Nanobody designs against an Acidobacteriota recombinase domain-containing protein

A tryptophan on one of the target's helices is the landmark of this site. Around it lie a hydrophobic patch, a helix end with exposed backbone, and a few charged residues on nearby strands. The target is a recombinase domain-containing protein from Acidobacteriota, possibly just one domain of it, and the binder is a 113-residue nanobody. Every structure here is predicted, and each edit's effect is inferred from how the modelled interface is rated, with nothing measured.

Target sequence: MSKRTERERQAIQGPVDTTQIQKRADSGWRMVAVEWEREVDAEAPVREEPPFGMRLEPETASLELNPNEWQALILMMDMTVQEGPYWTIAEELNRRGYRTRNGDPWTPISVFQMLPRLIELGPRIFATDEWKKRRQQLHHAGD

Starting nanobody: QVQLQESGGGLVQAGGSLRLSCAASGNISGNYYQGWYRQAPGKEREFVAAILRDGGTIYADSVKGRFTISRDNAKNTVYLQMNSLKPEDTAVYYCASGFSIYWGQGTQVTVSS

The predicted pose of the binder on its target:
């Protein structure tokens, strides 16, 4: 029998109630997203972050490629297509002085979290046939 | 295999211009990321500029506004136009293709004060 996915968005009106979350899970629901919001001063800096590898041009507020982050992405792509383990990739990034956007050392988890970004960037680097081959290498880690 | 040949380096006065060329030969199909790096004596090799498959360009902050990267796909050649040159631009400039590290032999750029 075929199944379909049902989604429900529920606003939380007060303190987070973990018992209600557990009752949902017991009823067969799986939590797939949590959204947080807060009020800030209208003059506070905008906290929207561009995708890793991009930055806002200070004078125009338009997106441009961030050279330092781009070099880290290229190294990650190179090592991932060569099937390097995530801990090795993190170690090499850190050894070369690359850091996450928050200034932290890279970890296997933070490298893994970059895979969707690498997949998005592949068509900008490789021709279509070559990218099909490289994309399979990028998702190999789950198998 | 891919072979890269840089040309266009030389000696130039500060404020002057040079145009570097990188001609690629061999099988470069499937990999269109191309770029320029440079290495000054006693320093690590640093990124200068790159051009992507879709034509997007990336510049190091130290050269943005002064250098322009471009590509002529019919000739398989990538250019680096360097304007308003400064003594700190003195280095060996290397052309690179792909992240799998095809490098040229390098071309010397010397900017006298």
């Amino acid at each position: 029998m075929s199944k379909r996915t049902e989604r429900e968005r529920q606003a939380i009106q007060g303190p987070v109630d973990t018992t209600q979350i557990q009752k949902r899970a017991d009823s067969g629901w799986r939590m797939v997203a949590v959204e947080w919001e807060r009020e800030v001063d209208a003059e506070a800096p905008v906290r929207e972050e561009p995708p890793f590898g991009m930055r806002l041009e200070p004078e125009t507020a338009s997106l441009e490629l961030n050279p330092n982050e781009w070099q880290a992405l290229i190294l990650m792509m190179d090592m991932t297509v060569q099937e390097g383990p995530y801990w090795t990739i993190a170690e090499e990034l850190n050894r070369r002085g690359y850091r996450t956007r928050n200034g932290d050392p890279w970890t296997p988890i933070s490298v893994f979290q970059m895979l969707p970004r690498l997949i998005e960037l592949g068509p900008r680097i490789f021709a279509t046939d070559e990218w099909k081959k490289r994309r399979q290498q990028l998702h190999h880690a789950g198998d | 295999q891919v072979q890269l040949q840089e040309s266009g380096g030389g000696l130039v006065q500060a404020g002057g211009s040079l145009r570097l060329s990188c001609a690629a030969s061999g099988n470069i199909s499937g990999n269109y990321y191309q770029g320029w790096y440079r290495q000054a004596p006693g320093k690590e090799r640093e990124f200068v500029a790159a051009i992507l498959r879709d034509g997007g360009t990336i510049y190091a902050d130290s050269v943005k506004g002064r250098f322009t990267i471009s590509r002529d796909n019919a000739k398989n050649t990538v250019y680096l136009q360097m304007n308003s040159l400064k003594p700190e631009d003195t280095a060996v400039y290397y052309c690179a293709s792909g992240f799998s590290i095809y490098w040229g032999q390098g071309t010397q750029v010397t900017v006298s004060s």

Numbering runs sequentially along each chain, without an antibody scheme. In the starting design, the current lead, the nanobody's Tyr33, Leu52 and Ile58 surround that tryptophan, the target's Trp70. CDR1 and CDR2 form backbone hydrogen bonds with the target's Arg124, Ile125 and Ala127, while Phe99 in CDR3 covers the hydrophobic patch.

The first design changes tyrosine 33 to tryptophan in CDR1 and serine 100 to glycine in CDR3, and computed binding drops sharply. Tyr33 lies against the target's Trp70 and Ile74, whereas Ser100 has no lasting contact. The variant cannot be placed reliably. A larger ring may crowd the site, or glycine may loosen CDR3, but the two effects cannot be separated.

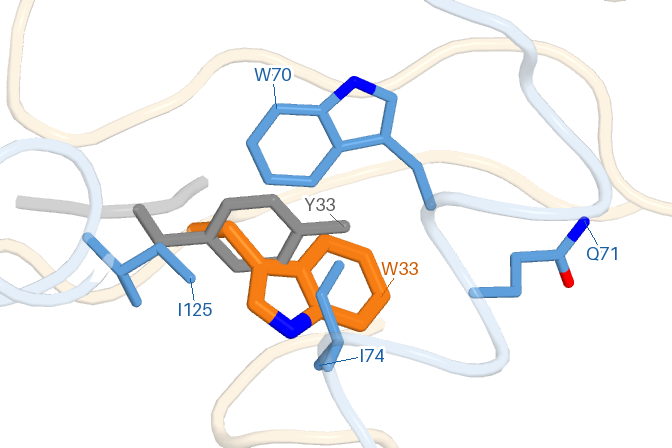
Tyrosine 33 to tryptophan near the target's Trp70, Gln71, Ile74 and Ile125, with the old side chain gray, the new one orange and target residues blue. Dashes in these pictures mark polar contacts in a single prediction; the discussion ignores those that don't recur across predictions.

With tyrosine 33 to phenylalanine alone, computed binding also goes far down. The edit removes only the hydroxyl from the ring that meets the target's Trp70 and Ile74, yet the predicted complex becomes uncertain. The hydroxyl therefore seems to matter, although no hydrogen bond from it appears to explain why.

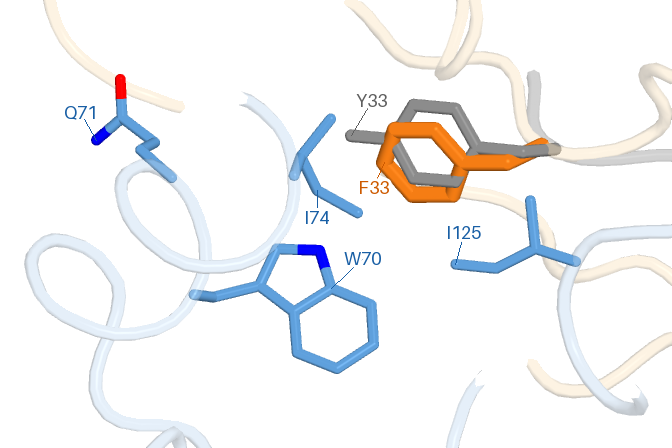
Tyrosine 33 to phenylalanine, with the target's Trp70, Gln71, Ile74 and Ile125.

Changing arginine 53 to glutamine in CDR2 raises computed binding. Glutamine gives up arginine's hydrogen bond to the backbone of the target's Pro123, but keeps the backbone pairing with Arg124 and still rests against Ile125, Phe126 and Ala127. The nanobody's Tyr32 also gains side-chain contact with Ile125 and Phe126. A neutral residue plausibly sits more comfortably beside the positively charged Arg124. This design becomes the current lead.

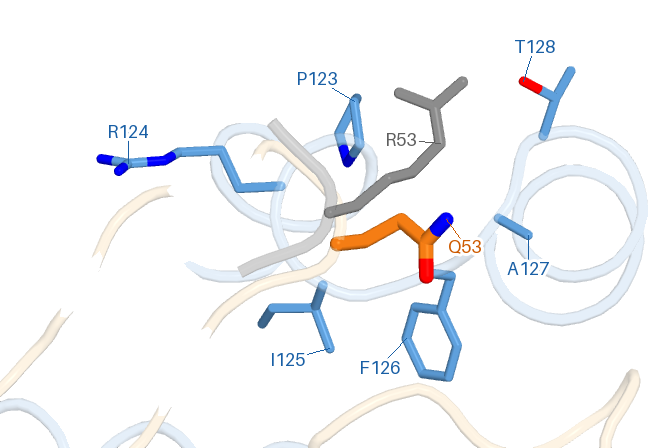
Arginine 53 to glutamine, with the target's Pro123 through Thr128.

On that background, tyrosine 33 to leucine sends computed binding steeply down. In the current lead Tyr33 touches the target's Ile74, and leucine might seem a natural partner for it. No dependable arrangement emerges, however, which suggests that hydrophobicity alone is not enough here.

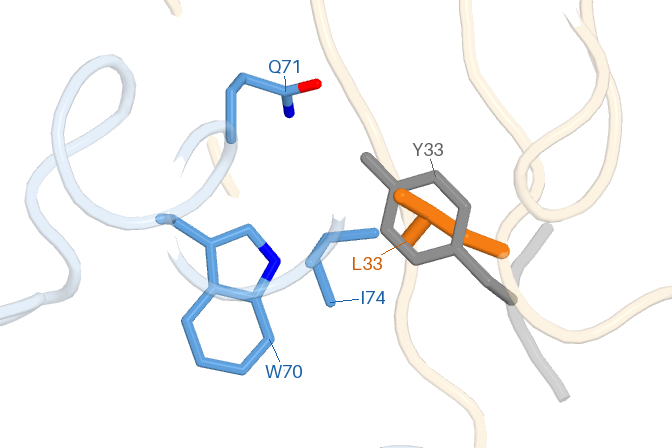
Tyrosine 33 to leucine, with the target's Trp70, Gln71 and Ile74.

The next design pairs tyrosine 33 to leucine with glutamine 53 to arginine, and computed binding is much lower. The model cannot settle on a complex, so the contacts of Tyr33 with the target's Ile74 and of Gln53 with its Arg124 through Ala127 have no clear successors. Leu33 does this by itself, and restoring arginine offers no rescue.

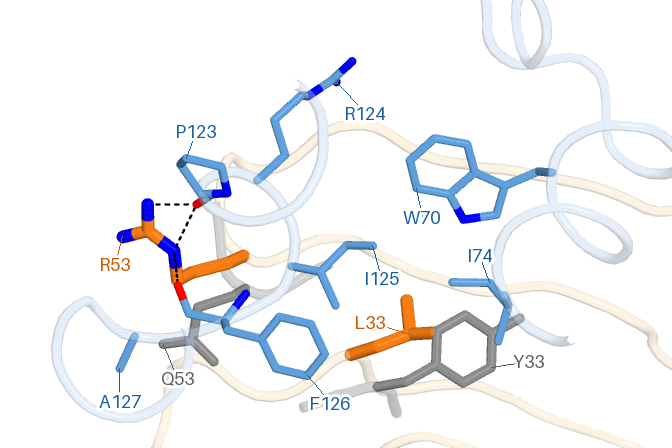
Glutamine 53 to arginine and tyrosine 33 to leucine, with the target's Trp70, Ile74 and Pro123 through Ala127.

Tyrosine 33 to aspartate brings a large fall in computed binding, again without a trustworthy structure. A short, charged side chain replaces the ring next to the target's Ile74. Aspartate probably cannot cover that nonpolar surface and would be costly to strip of water.

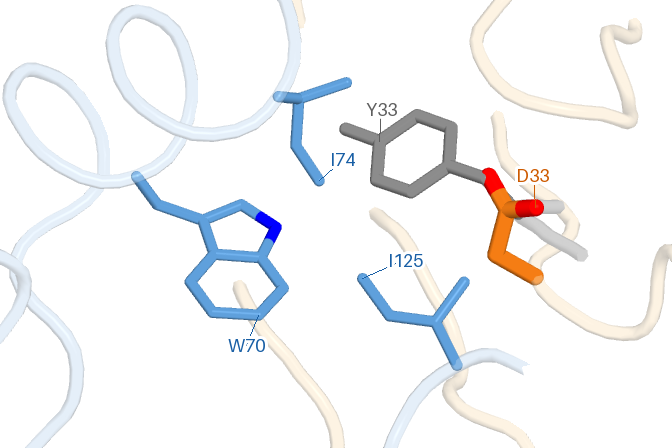
Tyrosine 33 to aspartate, with the target's Trp70, Ile74 and Ile125.

When the edit is leucine 52 to phenylalanine in CDR2, computed binding goes down heavily. Leu52 touches both Trp70 and Arg124 of the target, and with phenylalanine the nanobody's placement is unresolved. The space between them may be too tight for a rigid ring.

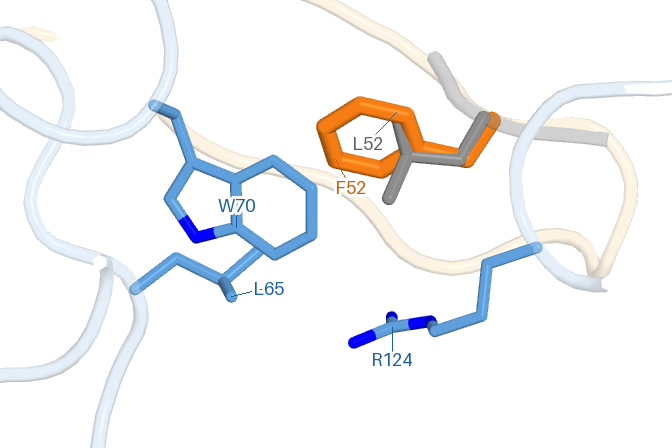
Leucine 52 to phenylalanine, with the target's Leu65, Trp70 and Arg124.

Isoleucine 58 to valine, also in CDR2, leaves computed binding about level. Valine is one carbon smaller but reaches the same target residues, Leu65, Pro67 and Trp70. Elsewhere, the nanobody's Leu52 picks up the target's Leu65 and its Tyr32 loses Ile125. Either branched side chain appears adequate, and the current lead stands.

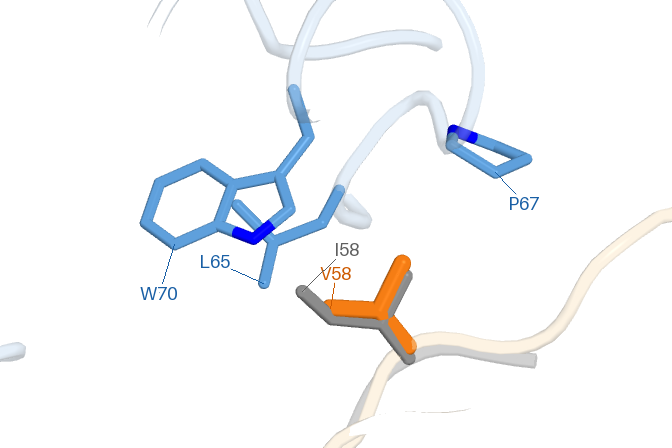
Isoleucine 58 to valine, with the target's Leu65, Pro67 and Trp70.

Combining serine 29 to phenylalanine in CDR1 with isoleucine 58 to valine moves computed binding up. Val58 keeps isoleucine's partners. Ser29 only grazes the target's Glu130, and Phe29 has no consistent contact at all. Its neighbours shift, though: Asn31 forms a backbone hydrogen bond with the target's Ala127, and Tyr33 gains both a backbone hydrogen bond and side-chain contact with Ile125, which Tyr32 releases. Since valine alone changes little, Phe29 is the likely cause, perhaps by reshaping CDR1. Both edits enter the current lead.

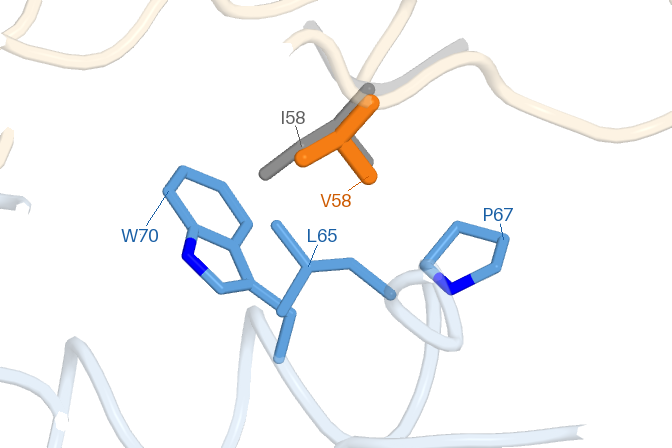
Isoleucine 58 to valine, with the target's Leu65, Pro67 and Trp70.

Computed binding goes up with isoleucine 101 to glycine in CDR3. Neither residue touches the target consistently, and the only contact change is that the nanobody's framework Phe47 leaves the target's Pro67. The contacts do not explain the gain, though glycine might let the loop bearing Phe99 settle more easily. The edit is carried forward.

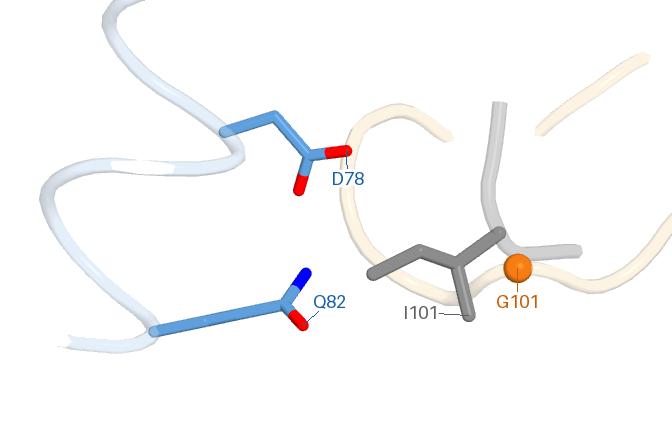
Isoleucine 101 to glycine, with the target's Asp78 and Gln82.

Asparagine 31 to glutamine in CDR1, together with aspartate 54 to serine in CDR2, cuts computed binding severely. In the current lead, Asn31 pairs its backbone with the target's Ala127, and Asp54 forms a salt bridge with Arg124. The variant yields no reliable complex. Serine cannot supply that charge, making it a natural suspect, but neither edit is tested alone.

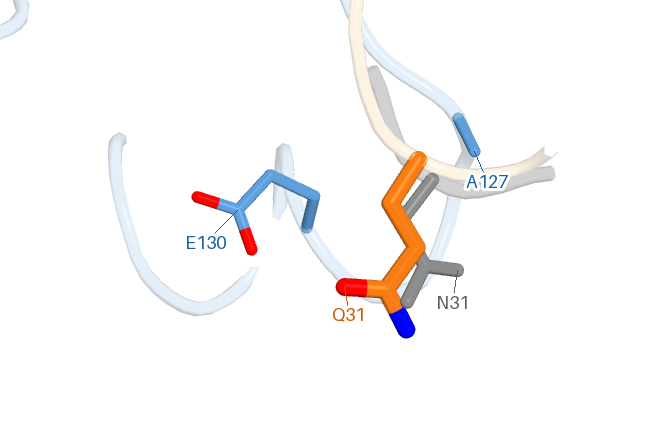
Asparagine 31 to glutamine, with the target's Ala127 and Glu130.

Returning glutamine 53 to arginine as a single edit takes computed binding far down. Arginine keeps glutamine's contacts with the target's Arg124, Ile125 and Phe126, reaches Ala127, and adds hydrogen bonds to the backbone of Pro123 and Phe126. The nanobody's Phe47 also regains Pro67. More contacts thus accompany a poorer prediction. As in the earlier swap, a positive charge beside the target's Arg124 may be the cost, and Gln53 stays.

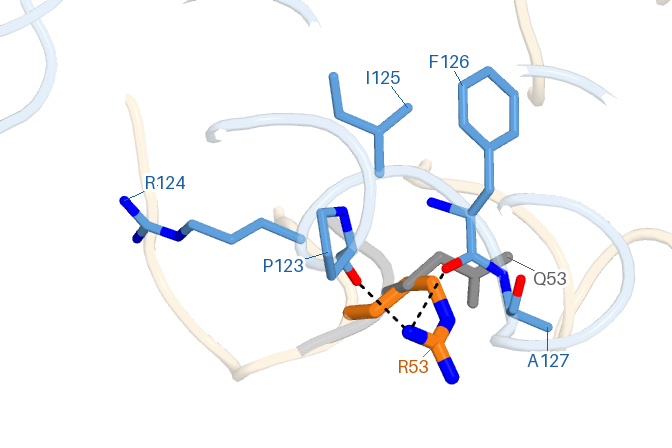
Glutamine 53 to arginine, with the target's Pro123 through Ala127.

A design with glycine 30 to serine and glutamine 34 to arginine, both in CDR1, shows a steep decline in computed binding. Gly30 brushes the target's Ala127, whereas Ser30 leans on Glu130. Position 34 has no regular target partner either way. The nanobody's Asn31 loses its backbone bond to Ala127, Tyr32 moves from Phe126 to Ala127, and Phe47 trades Trp70 for Pro67. CDR1 seems to slip out of alignment, and either edit could be responsible.

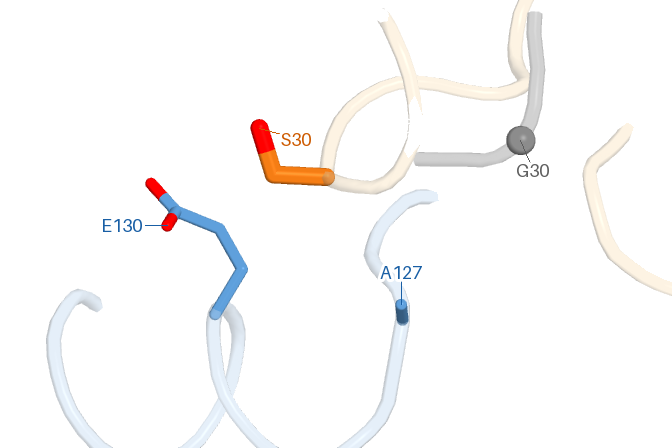
Glycine 30 to serine near the target's Ala127 and Glu130, with the old binder laid onto the new pose.

Leucine 52 to aspartate and threonine 57 to histidine, both in CDR2, lower computed binding greatly and leave the docking uncertain. Leu52 contacts the target's Trp70 and Arg124, while Thr57 just skims Leu65. Aspartate might complement the arginine but would remove the nonpolar cover from the tryptophan. That could account for the fall, although histidine may contribute.

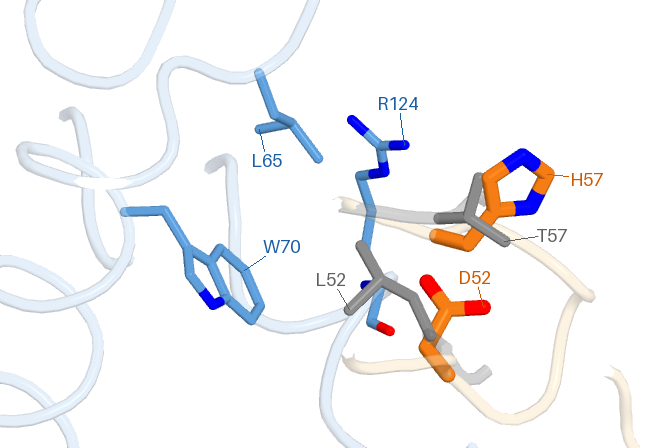
Leucine 52 to aspartate and threonine 57 to histidine near the target's Leu65, Trp70 and Arg124, with the variant laid onto the earlier design's pose.

Tyrosine 33 to leucine, now on the current lead, drives computed binding well down. This time the complex can be read. Leucine keeps the backbone hydrogen bond and side-chain contact with the target's Ile125 but loses Trp70 and Ile74, and the nanobody's Phe47 also comes off Trp70. Tyrosine apparently spans a gap that leucine cannot.

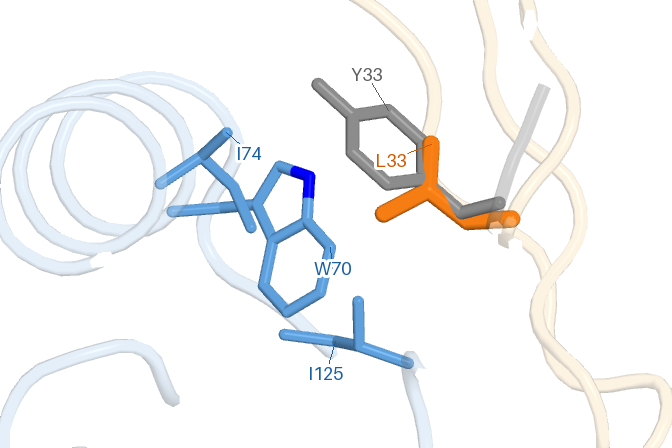
Tyrosine 33 to leucine, with the target's Trp70, Ile74 and Ile125.

The best design overall carries serine 29 to phenylalanine, arginine 53 to glutamine, isoleucine 58 to valine and isoleucine 101 to glycine. Its computed binding is far above the start, and its predicted interface is moderately confident.

Final nanobody: QVQLQESGGGLVQAGGSLRLSCAASGNIFGNYYQGWYRQAPGKEREFVAAILQDGGTVYADSVKGRFTISRDNAKNTVYLQMNSLKPEDTAVYYCASGFSGYWGQGTQVTVSS

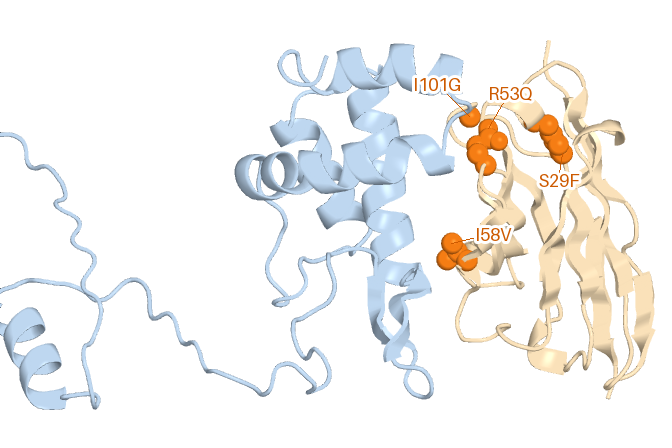
The whole final complex, with the target pale blue, the binder pale orange and side chains that differ from the start as orange spheres.

The predictions favor a binder that encloses the target's Trp70 with Tyr33, Phe47, Leu52 and valine or isoleucine at 58. Position 33 appears to need tyrosine's ring and hydroxyl together, since every replacement tried, even phenylalanine, is disfavored. Position 52 suits a medium-sized aliphatic side chain, with phenylalanine and probably aspartate best avoided.

Along the target's Arg124 through Ala127, the predictions favor backbone pairing from the nanobody's Asn31, Tyr33 and Gln53, with neutral glutamine preferred over arginine despite arginine's extra hydrogen bonds. Phe29 and Gly101 seem to help indirectly. Gly30, Asn31, Gln34 and the Asp54 salt bridge to Arg124 are prudent to keep, though the evidence comes from paired edits.

Other modelled contacts go untested by any edit. The nanobody's Tyr32 meets the target's Phe126 and Glu130, and Phe99 covers Met77, Asp78, Ile125 and Phe126. On the strands, the nanobody's Asp61 pairs with Arg55, and its Lys64 with Glu57 and Glu64, despite lying near Arg55. Aromatic residues at 32 and 99, and complementary charges at 61 and 64, are the sensible defaults.